# Tuning a nanobody against an FkbM family methyltransferase

The target was an FkbM family methyltransferase from Pseudomonadota, possibly just one domain of it: MLDPGELVAPALLKIDVQGHEYEALEGAAGVLAGFEQVVVEVSFVELYEGQKLAGDVTALLHDAGFALAGVFNLRRARSGACLQADFLFERGGGGD

The starting binder was a 123-residue nanobody: QVQLQESGGGLVQAGGSLRLSCAASGRTDGLYMSGWFRQAPGKEREFVTAINWRGGPPNYADSVKGRFTISRDNAKNTAYLQMNSLKPEDTAVYYCAGTVRDPGNPRLYNLYWGQGTQVTVSS

Co-folded model of the target and the binder:
């Protein structure tokens, strides 16, 4: 059941699929049209076999009309190497 | 807390038709954007169509426009994809996807995927 009067803008889509973020977004392009912001956990090193990394996710969302607007919740290995973070993307060009 | 179940896939001759269903269960009262996507062997997943459960016209990929129609049944929390004039190029696993508003944050939506249903169009 829809409630047409209750969209609280700007709508934010969160992607939380534990290592399959690229594949979830690769398939989601058309539904992204309903959202001004996307938050996705990205990895900087392969934590799951075959996992696409932060650069791949960023390129995909850039092709869908979004730009990286924030980086949060950085997680590091004991070595100090970056492992994961939450990337906030905002629809680019919409503010023109 | 939301499950999506596709059905209706199968084998069909070129020029034929199939109707796919995507039934949502669980906490479905916040459904917003949903759609159909497909992936052929060796190819990237591609957008097919999307619909806004709050109203407005559906979107279609150019490759299916005029042949495929998305619709919804709000009472059953089910989206449908009617596929007509099928071509061998339409052969793929078809996935439904849906976004559902988080119960604790009215701006936040979570994305859910179904497990996919195979559509095979023979020449």
């Amino acid at each position: 059941m829809l409630d047409p009067g209750e969209l609280v803008a700007p709508a934010l889509l969160k992607i939380d699929v534990q290592g399959h973020e690229y594949e979830a977004l690769e398939g989601a392009a058309g539904v992204l049209a309903g959202f001004e912001q996307v938050v996705v956990e990205v990895s900087f090193v392969e934590l799951y076999e075959g996992q696409k990394l932060a650069g791949d996710v960023t390129a995909l969302l850039h092709d869908a009309g979004f730009a990286l607007a924030g980086v949060f919740n950085l997680r590091r290995a004991r070595s100090g190497a970056c492992l994961q973070a939450d990337f906030l993307f905002e629809r680019g060009g919409g503010g023109d | 807390q939301v499950q999506l179940q596709e059905s209706g896939g199968g084998l069909v001759q070129a020029g034929g038709s199939l109707r796919l269903s995507c039934a949502a269960s669980g906490r479905t009262d916040g459904l917003y954007m949903s759609g159909w996507f497909r992936q052929a062997p060796g190819k990237e997943r591609e957008f097919v169509t999307a619909i806004n459960w709050r109203g407005g016209p559906p979107n279609y990929a150019d490759s299916v426009k005029g042949r495929f129609t998305i619709s919804r049944d709000n009472a059953k929390n089910t989206a449908y994809l009617q596929m007509n004039s099928l071509k061998p190029e339409d052969t793929a696993v078809y996935y439904c996807a849906g976004t559902v508003r988080d119960p604790g944050n009215p701006r936040l939506y979570n994305l859910y995927w179904g497990q996919g249903t195979q559509v095979t169009v023979s020449s």

Residues are numbered sequentially along each chain, without an antibody numbering scheme. All structures and all shifts in binding were computed, and none was checked by experiment.

The site comprised the target's N-terminal loop, a strand from Leu12 to Ile15, and a helical stretch including Ala24, Gly27 and Val31. The nanobody's CDR3 ran along the strand, making backbone hydrogen bonds to Leu12 and Lys14. CDR1 lay against the target's Val31 and Phe35, while framework aromatics covered the helical face.

## S34K and R107I

The binder's Ser34 in CDR1 grazed the target's Val31. Arg107 in CDR3 rested on Pro10 and hydrogen-bonded to Gln37 and the backbones of Pro10 and Leu12. Together the swaps were expected to reduce affinity. No reliable pose emerged, but isoleucine cannot make arginine's side-chain hydrogen bonds, and lysine may have been unwelcome beside a valine.

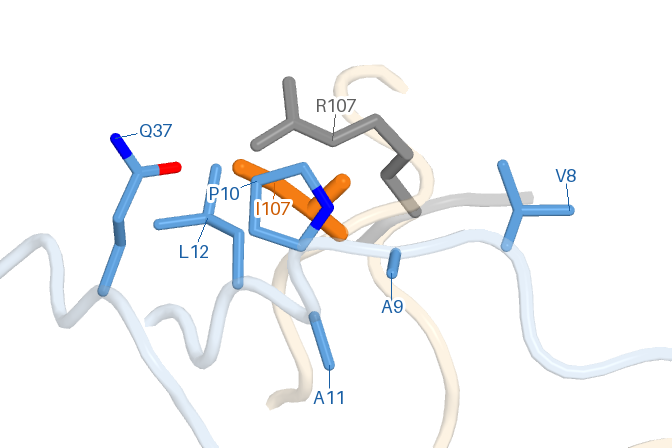
R107I laid onto the earlier pose near target Pro10, Leu12 and Gln37, with the old side chain gray, the new one orange and target residues blue. These views use one predicted model apiece and draw its polar contacts as dashes; some don't hold up in repeat predictions, and the text doesn't count them.

## Y109F and N110D

In CDR3, Tyr109 packed against the target's Leu7, Ala11, Leu13 and Phe35 and made backbone bonds to Leu12 and Lys14. Asn110 only brushed Leu13 and Lys14. Predicted affinity was essentially unchanged, so neither swap was kept. Phe109 retained all but the Leu13 contact, Asp110 stayed peripheral, and the binder's Pro106 reached Leu2. The tyrosine hydroxyl seemed dispensable.

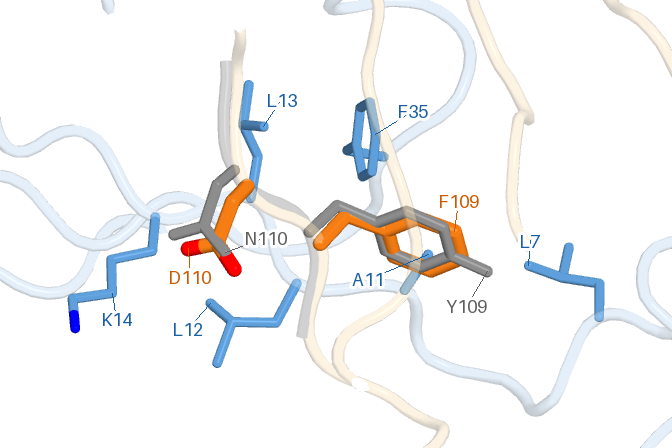
Y109F and N110D beside target Leu7, Leu12, Lys14 and Phe35.

## Y32E and S34L

Tyr32 in CDR1 lay on the target's Leu7, Gly34 and Phe35 and hydrogen-bonded to the Gly34 backbone, while Ser34 sat at the edge of Val31. This design was expected to reduce affinity. Its placement was uncertain, though trading a ring for a charge on a greasy patch was a plausible cost, as was crowding by leucine.

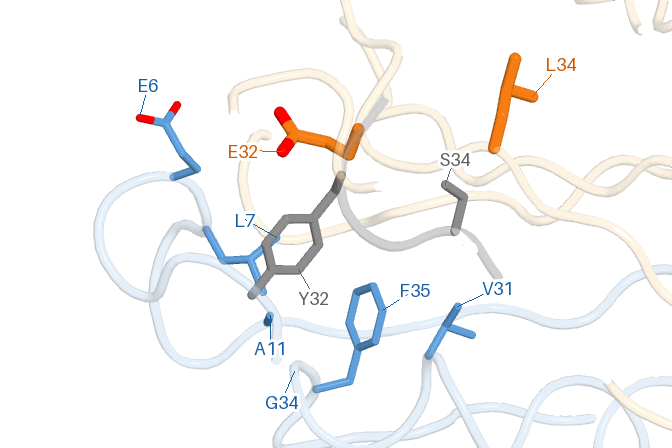
Y32E and S34L near target Leu7, Val31, Gly34 and Phe35.

## G35S and N110F

The binder's Gly35 scarcely met the target's Val31, and Asn110 was similarly marginal at Leu13 and Lys14. A reduction in affinity was expected, and the complex could not be modelled with confidence. Both swaps added bulk, but such faint original contacts did not explain the loss.

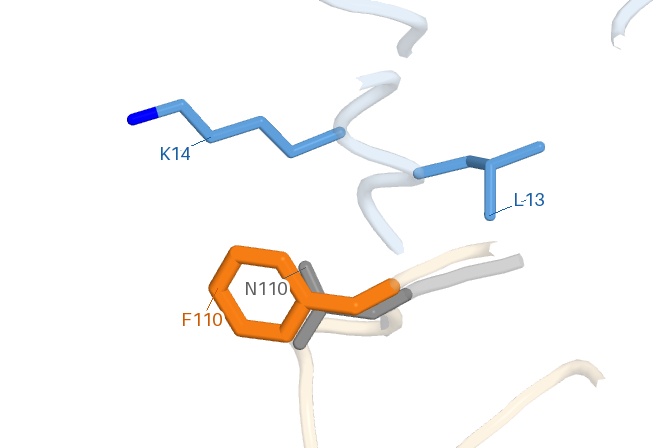
N110F next to target Leu13 and Lys14.

## L31E and S34A

Leu31 in CDR1 had no lasting contact with the target, and Ser34 just reached Val31. Again the swaps were expected to reduce affinity, with no dependable pose. Glutamate might have been repelled by the target's Asp3 and Glu6. Alternatively, since all three replacements of Ser34 came in poorer designs, that serine may have supported the nanobody's own structure.

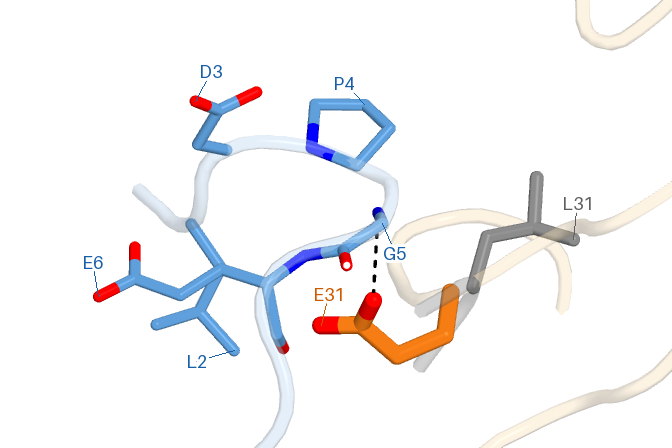
L31E near the target loop from Leu2 to Glu6.

## L108R and N110G

Leu108 in CDR3 packed on the target's Leu12 and Lys14, with Asn110 lightly touching the same strand. The pair was expected to reduce affinity, leaving the starting nanobody as the best design so far. Without a trustworthy pose, two guesses remained: arginine brought positive charge near Lys14, and glycine may have loosened the paired backbone.

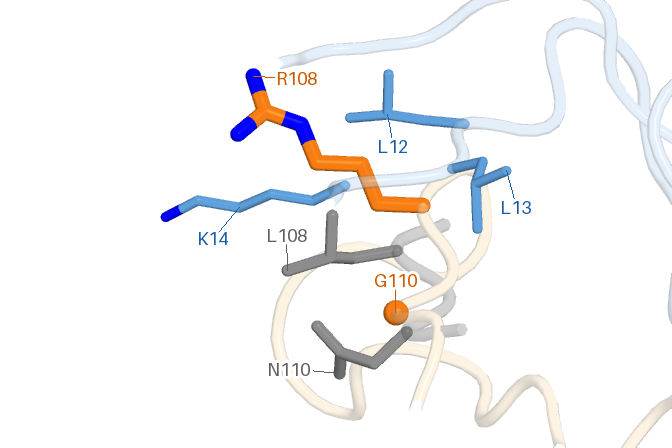
L108R and N110G along target Leu12, Leu13 and Lys14.

## R54N and L111F

Arg54 in CDR2 skimmed the target's Glu6 and Leu7, and Leu111 in CDR3 packed on Ile15 and Ala24. These swaps were expected to enhance affinity, and both were carried forward in the best design so far.

Asn54 settled on Gly5. Phe111 packed on Val17 and Ala24 and added a backbone bond to Lys14. The binder's Phe37 reached Ala24 and Trp113 reached His20, although Arg107 lost its bond to Gln37. The larger ring may have filled the space between strand and helix better, but the two swaps' contributions could not be separated.

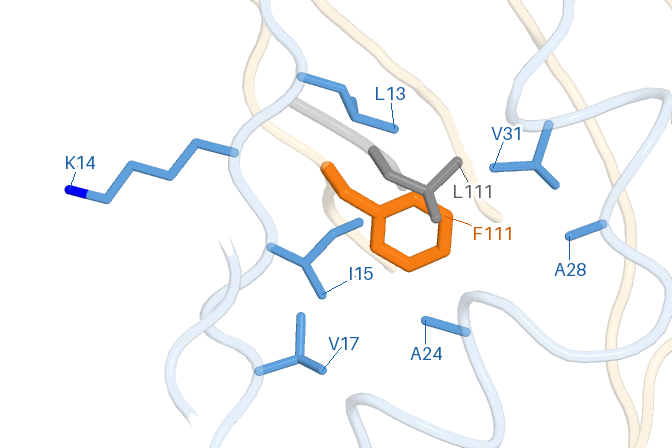
L111F among target Lys14, Ile15, Val17 and Ala24.

## T99S and N110D

In the updated binder, Thr99 barely reached the target's Leu13, and Asn110 barely reached Lys14. The design was expected to reduce affinity sharply and had no convincing pose. N110D had been tolerated earlier, casting suspicion on the loss of threonine's methyl group, though the background and partner swap both differed.

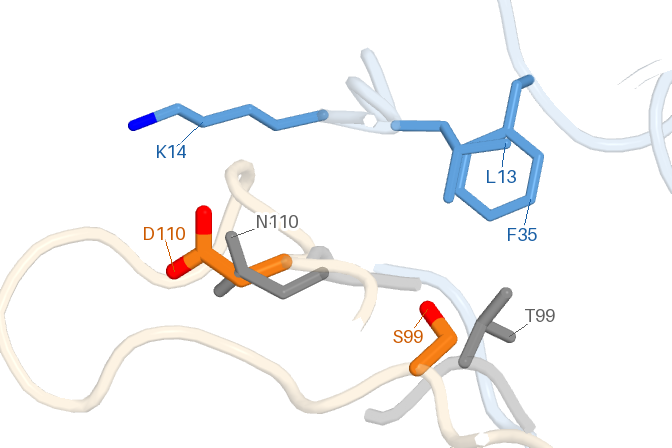
T99S and N110D near target Leu13, Lys14 and Phe35.

## W53I

Trp53 in CDR2 made only glancing contact with the target's Pro4. Expected affinity stayed about the same, and tryptophan was retained. Ile53 had no steady contact, suggesting that the ring contributed little at this stage.

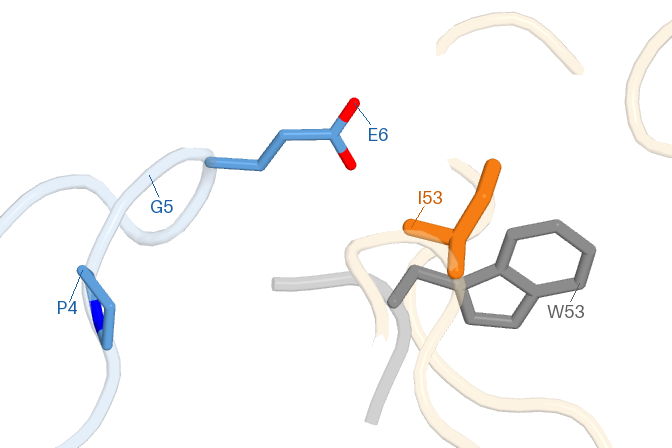
W53I beside target Pro4, Gly5 and Glu6.

## N52S and F111I

The binder's Asn52 had no persistent target contact, whereas Phe111 lay on Val17 and Ala24 and bonded to the Lys14 backbone. A large reduction in affinity was expected. No pose was credible, and losing the ring seemed the likelier cause, given its contacts.

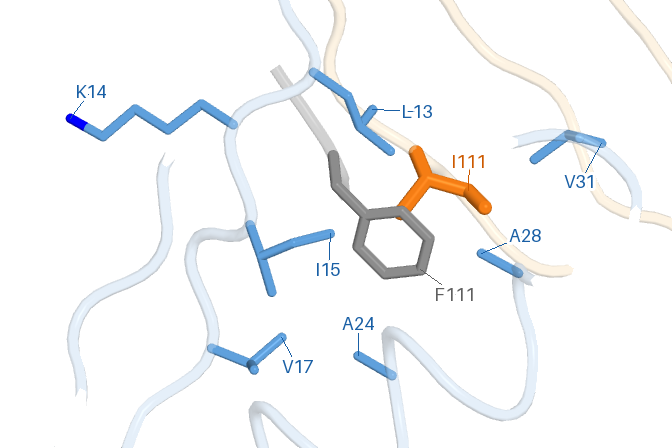
F111I facing target Lys14, Val17 and Ala24.

## L31F and F111L

Leu31 now brushed the target's Pro4 and Gly5, while the second swap returned position 111, over Val17 and Ala24, to its original leucine. This combination was expected to reduce affinity greatly, and its binding mode was unresolved. Leucine had supported a pose in the starting design, so Phe31 or the Asn54 background may have shared responsibility.

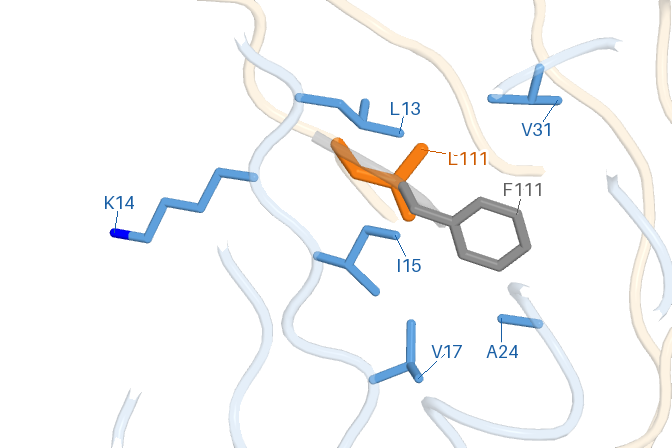
F111L near target Ile15, Val17 and Ala24.

## D29F and F111V

Asp29 in CDR1 lightly touched the target's Leu2 and Pro4, and Phe111 spanned Val17 and Ala24. The swaps were expected to reduce affinity steeply. The model gave no firm placement, but valine was probably too short to cover the same surface, and the effect of Phe29 was unknown.

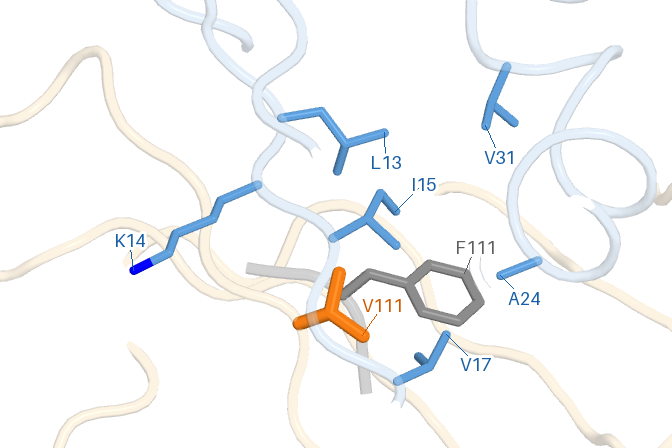
F111V opposite target Lys14, Val17 and Ala24.

## F111I

Here the binder's Phe111, with its Val17 and Ala24 packing and Lys14 backbone bond, was changed alone. The single swap was expected to reduce affinity severely, and no reliable pose remained. It therefore sufficed for a loss like that seen alongside N52S. Hydrophobicity alone was apparently not enough, and the ring's size and flat shape probably mattered.

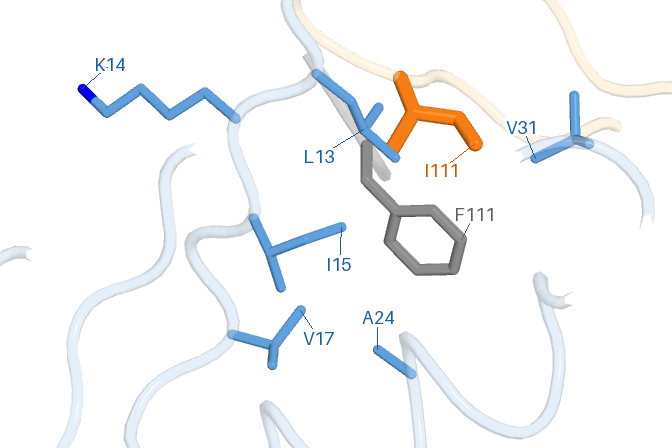
F111I by target Ile15, Val17 and Ala24.

## N59Q and F111P

Asn59 in CDR2 made no regular contact, while Phe111 joined the target's strand at Lys14 and covered Val17 and Ala24. Affinity was expected to fall a long way, and the pose was indeterminate. Proline removed both the ring and the backbone NH available for strand pairing, making it a stronger suspect than the conservative glutamine.

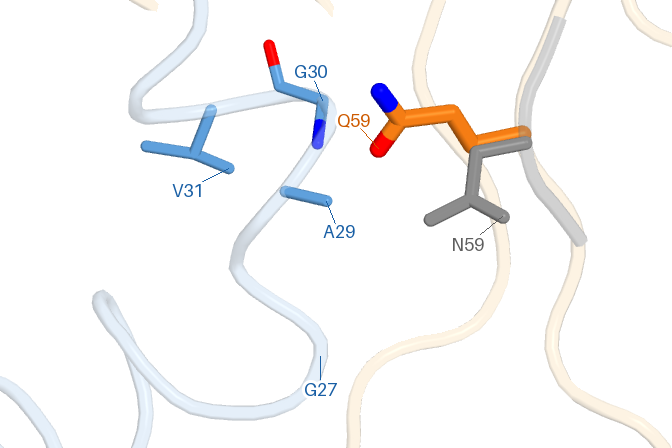
N59Q laid onto the earlier pose near target Gly27, Ala29, Gly30 and Val31.

## Y32N and Y109L

Both binder tyrosines packed on the target's Leu7 and Phe35. Tyr32 also touched Gly5, while Tyr109 touched Ala11 and hydrogen-bonded to the backbones of Glu6, Leu12 and Lys14. Replacing them was expected to reduce affinity substantially. No clear pose survived, perhaps because one hydrophobic patch lost two aromatic partners at once.

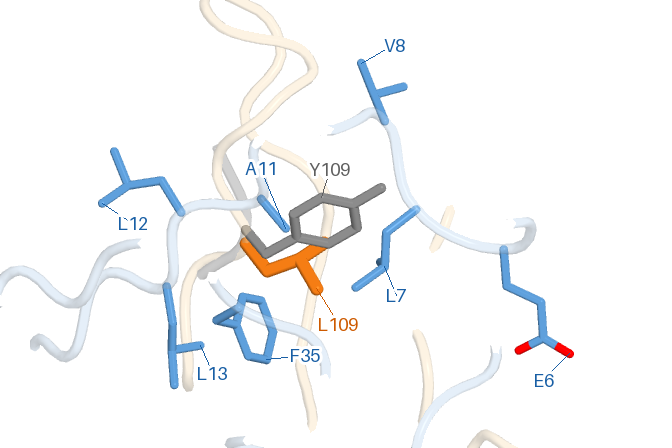
Y109L near target Glu6, Leu7, Ala11 and Phe35.

## L108M and Y109F

The binder's Leu108 now packed only on the target's Leu12. Tyr109 lay on Leu7, Ala11 and Phe35, with hydrogen bonds to Glu6, Leu12 and Lys14. The swaps were expected to enhance affinity markedly, and this became the best design so far.

Met108 reached both Leu12 and Lys14. Phe109 gave up Glu6 and Ala11 but kept the Leu7 and Phe35 packing and the strand pairing. Elsewhere, Trp53 packed on Pro4 and Gly5, and Arg107 bonded to the Ala9 backbone. Flexible methionine may have fitted the strand better, but neither swap was tested alone.

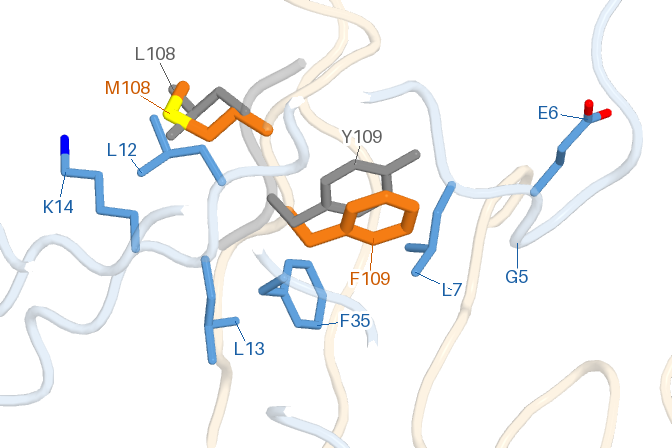
L108M and Y109F against target Leu7, Leu12, Lys14 and Phe35.

## R107P

The binder's Arg107 stretched across the target's Val8, Ala9 and Pro10, hydrogen-bonding to the backbones of Ala9 and Leu12. Proline there was expected to reduce affinity drastically, with no well-defined pose. Like isoleucine earlier, it lacked arginine's reach and polar tip, and it may also have distorted the backbone entering the strand pairing.

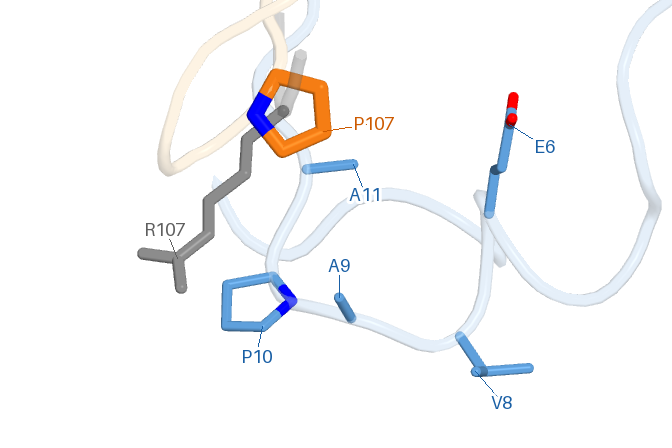
R107P beside target Val8, Ala9 and Pro10.

## P58L

Pro58 in CDR2 had no stable contact with the target. The swap was expected to enhance affinity and was kept in the best design so far. Leu58 only grazed Val31, while framework Trp113 gained a hydrogen bond to the Gly19 backbone. So little direct contact hardly explained the gain, and removing proline may have let the nanobody settle differently.

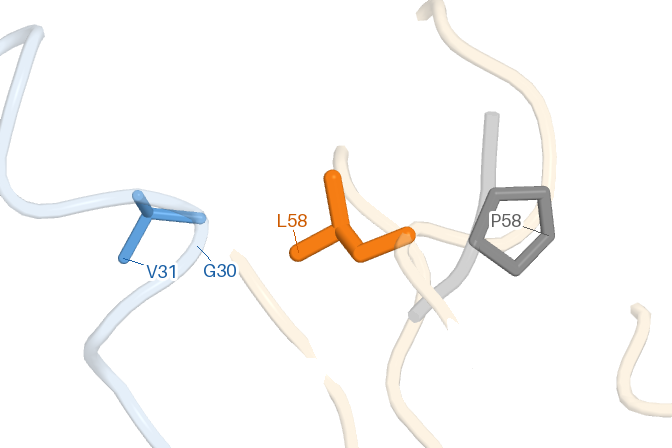
P58L near target Gly30 and Val31.

## The final design

The best design overall carried R54N, P58L, L108M, Y109F and L111F: QVQLQESGGGLVQAGGSLRLSCAASGRTDGLYMSGWFRQAPGKEREFVTAINWNGGPLNYADSVKGRFTISRDNAKNTAYLQMNSLKPEDTAVYYCAGTVRDPGNPRMFNFYWGQGTQVTVSS

It was expected to have much higher affinity than the start, and its interface was modelled with confidence.

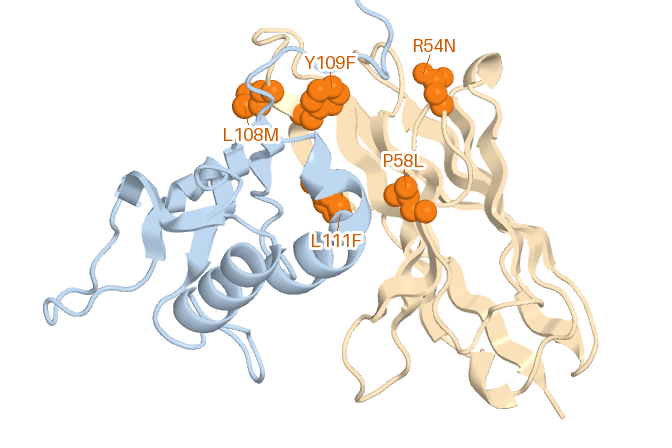
The final complex, with the target pale blue, the binder pale orange and the side chains that differ from the start as orange spheres.

## What this target wants

The predictions favored a CDR3 paired with the target's strand, through backbone bonds from binder positions 107, 109 and 111 to Leu12 and Lys14. Along it, they favored arginine at 107 across Val8 to Pro10, a flexible hydrophobic side chain at 108 over Leu12 and Lys14, and phenylalanine at 111 against Val17 and Ala24.

Aromatic rings at binder positions 32 and 109 covered the target's Leu7 and Phe35, with no hydroxyl needed at 109. Framework Phe37, Phe47 and Trp113 covered the helical face and the adjoining loop. Toward the rim, leucine was preferred to proline at 58, and Asn54 accompanied a predicted gain.

The predictions argued against proline in the paired segment and smaller side chains at 111. Less firmly, because those swaps came in pairs, they also disfavored charge at 32 or 108, losing the ring at 109, and replacing Ser34.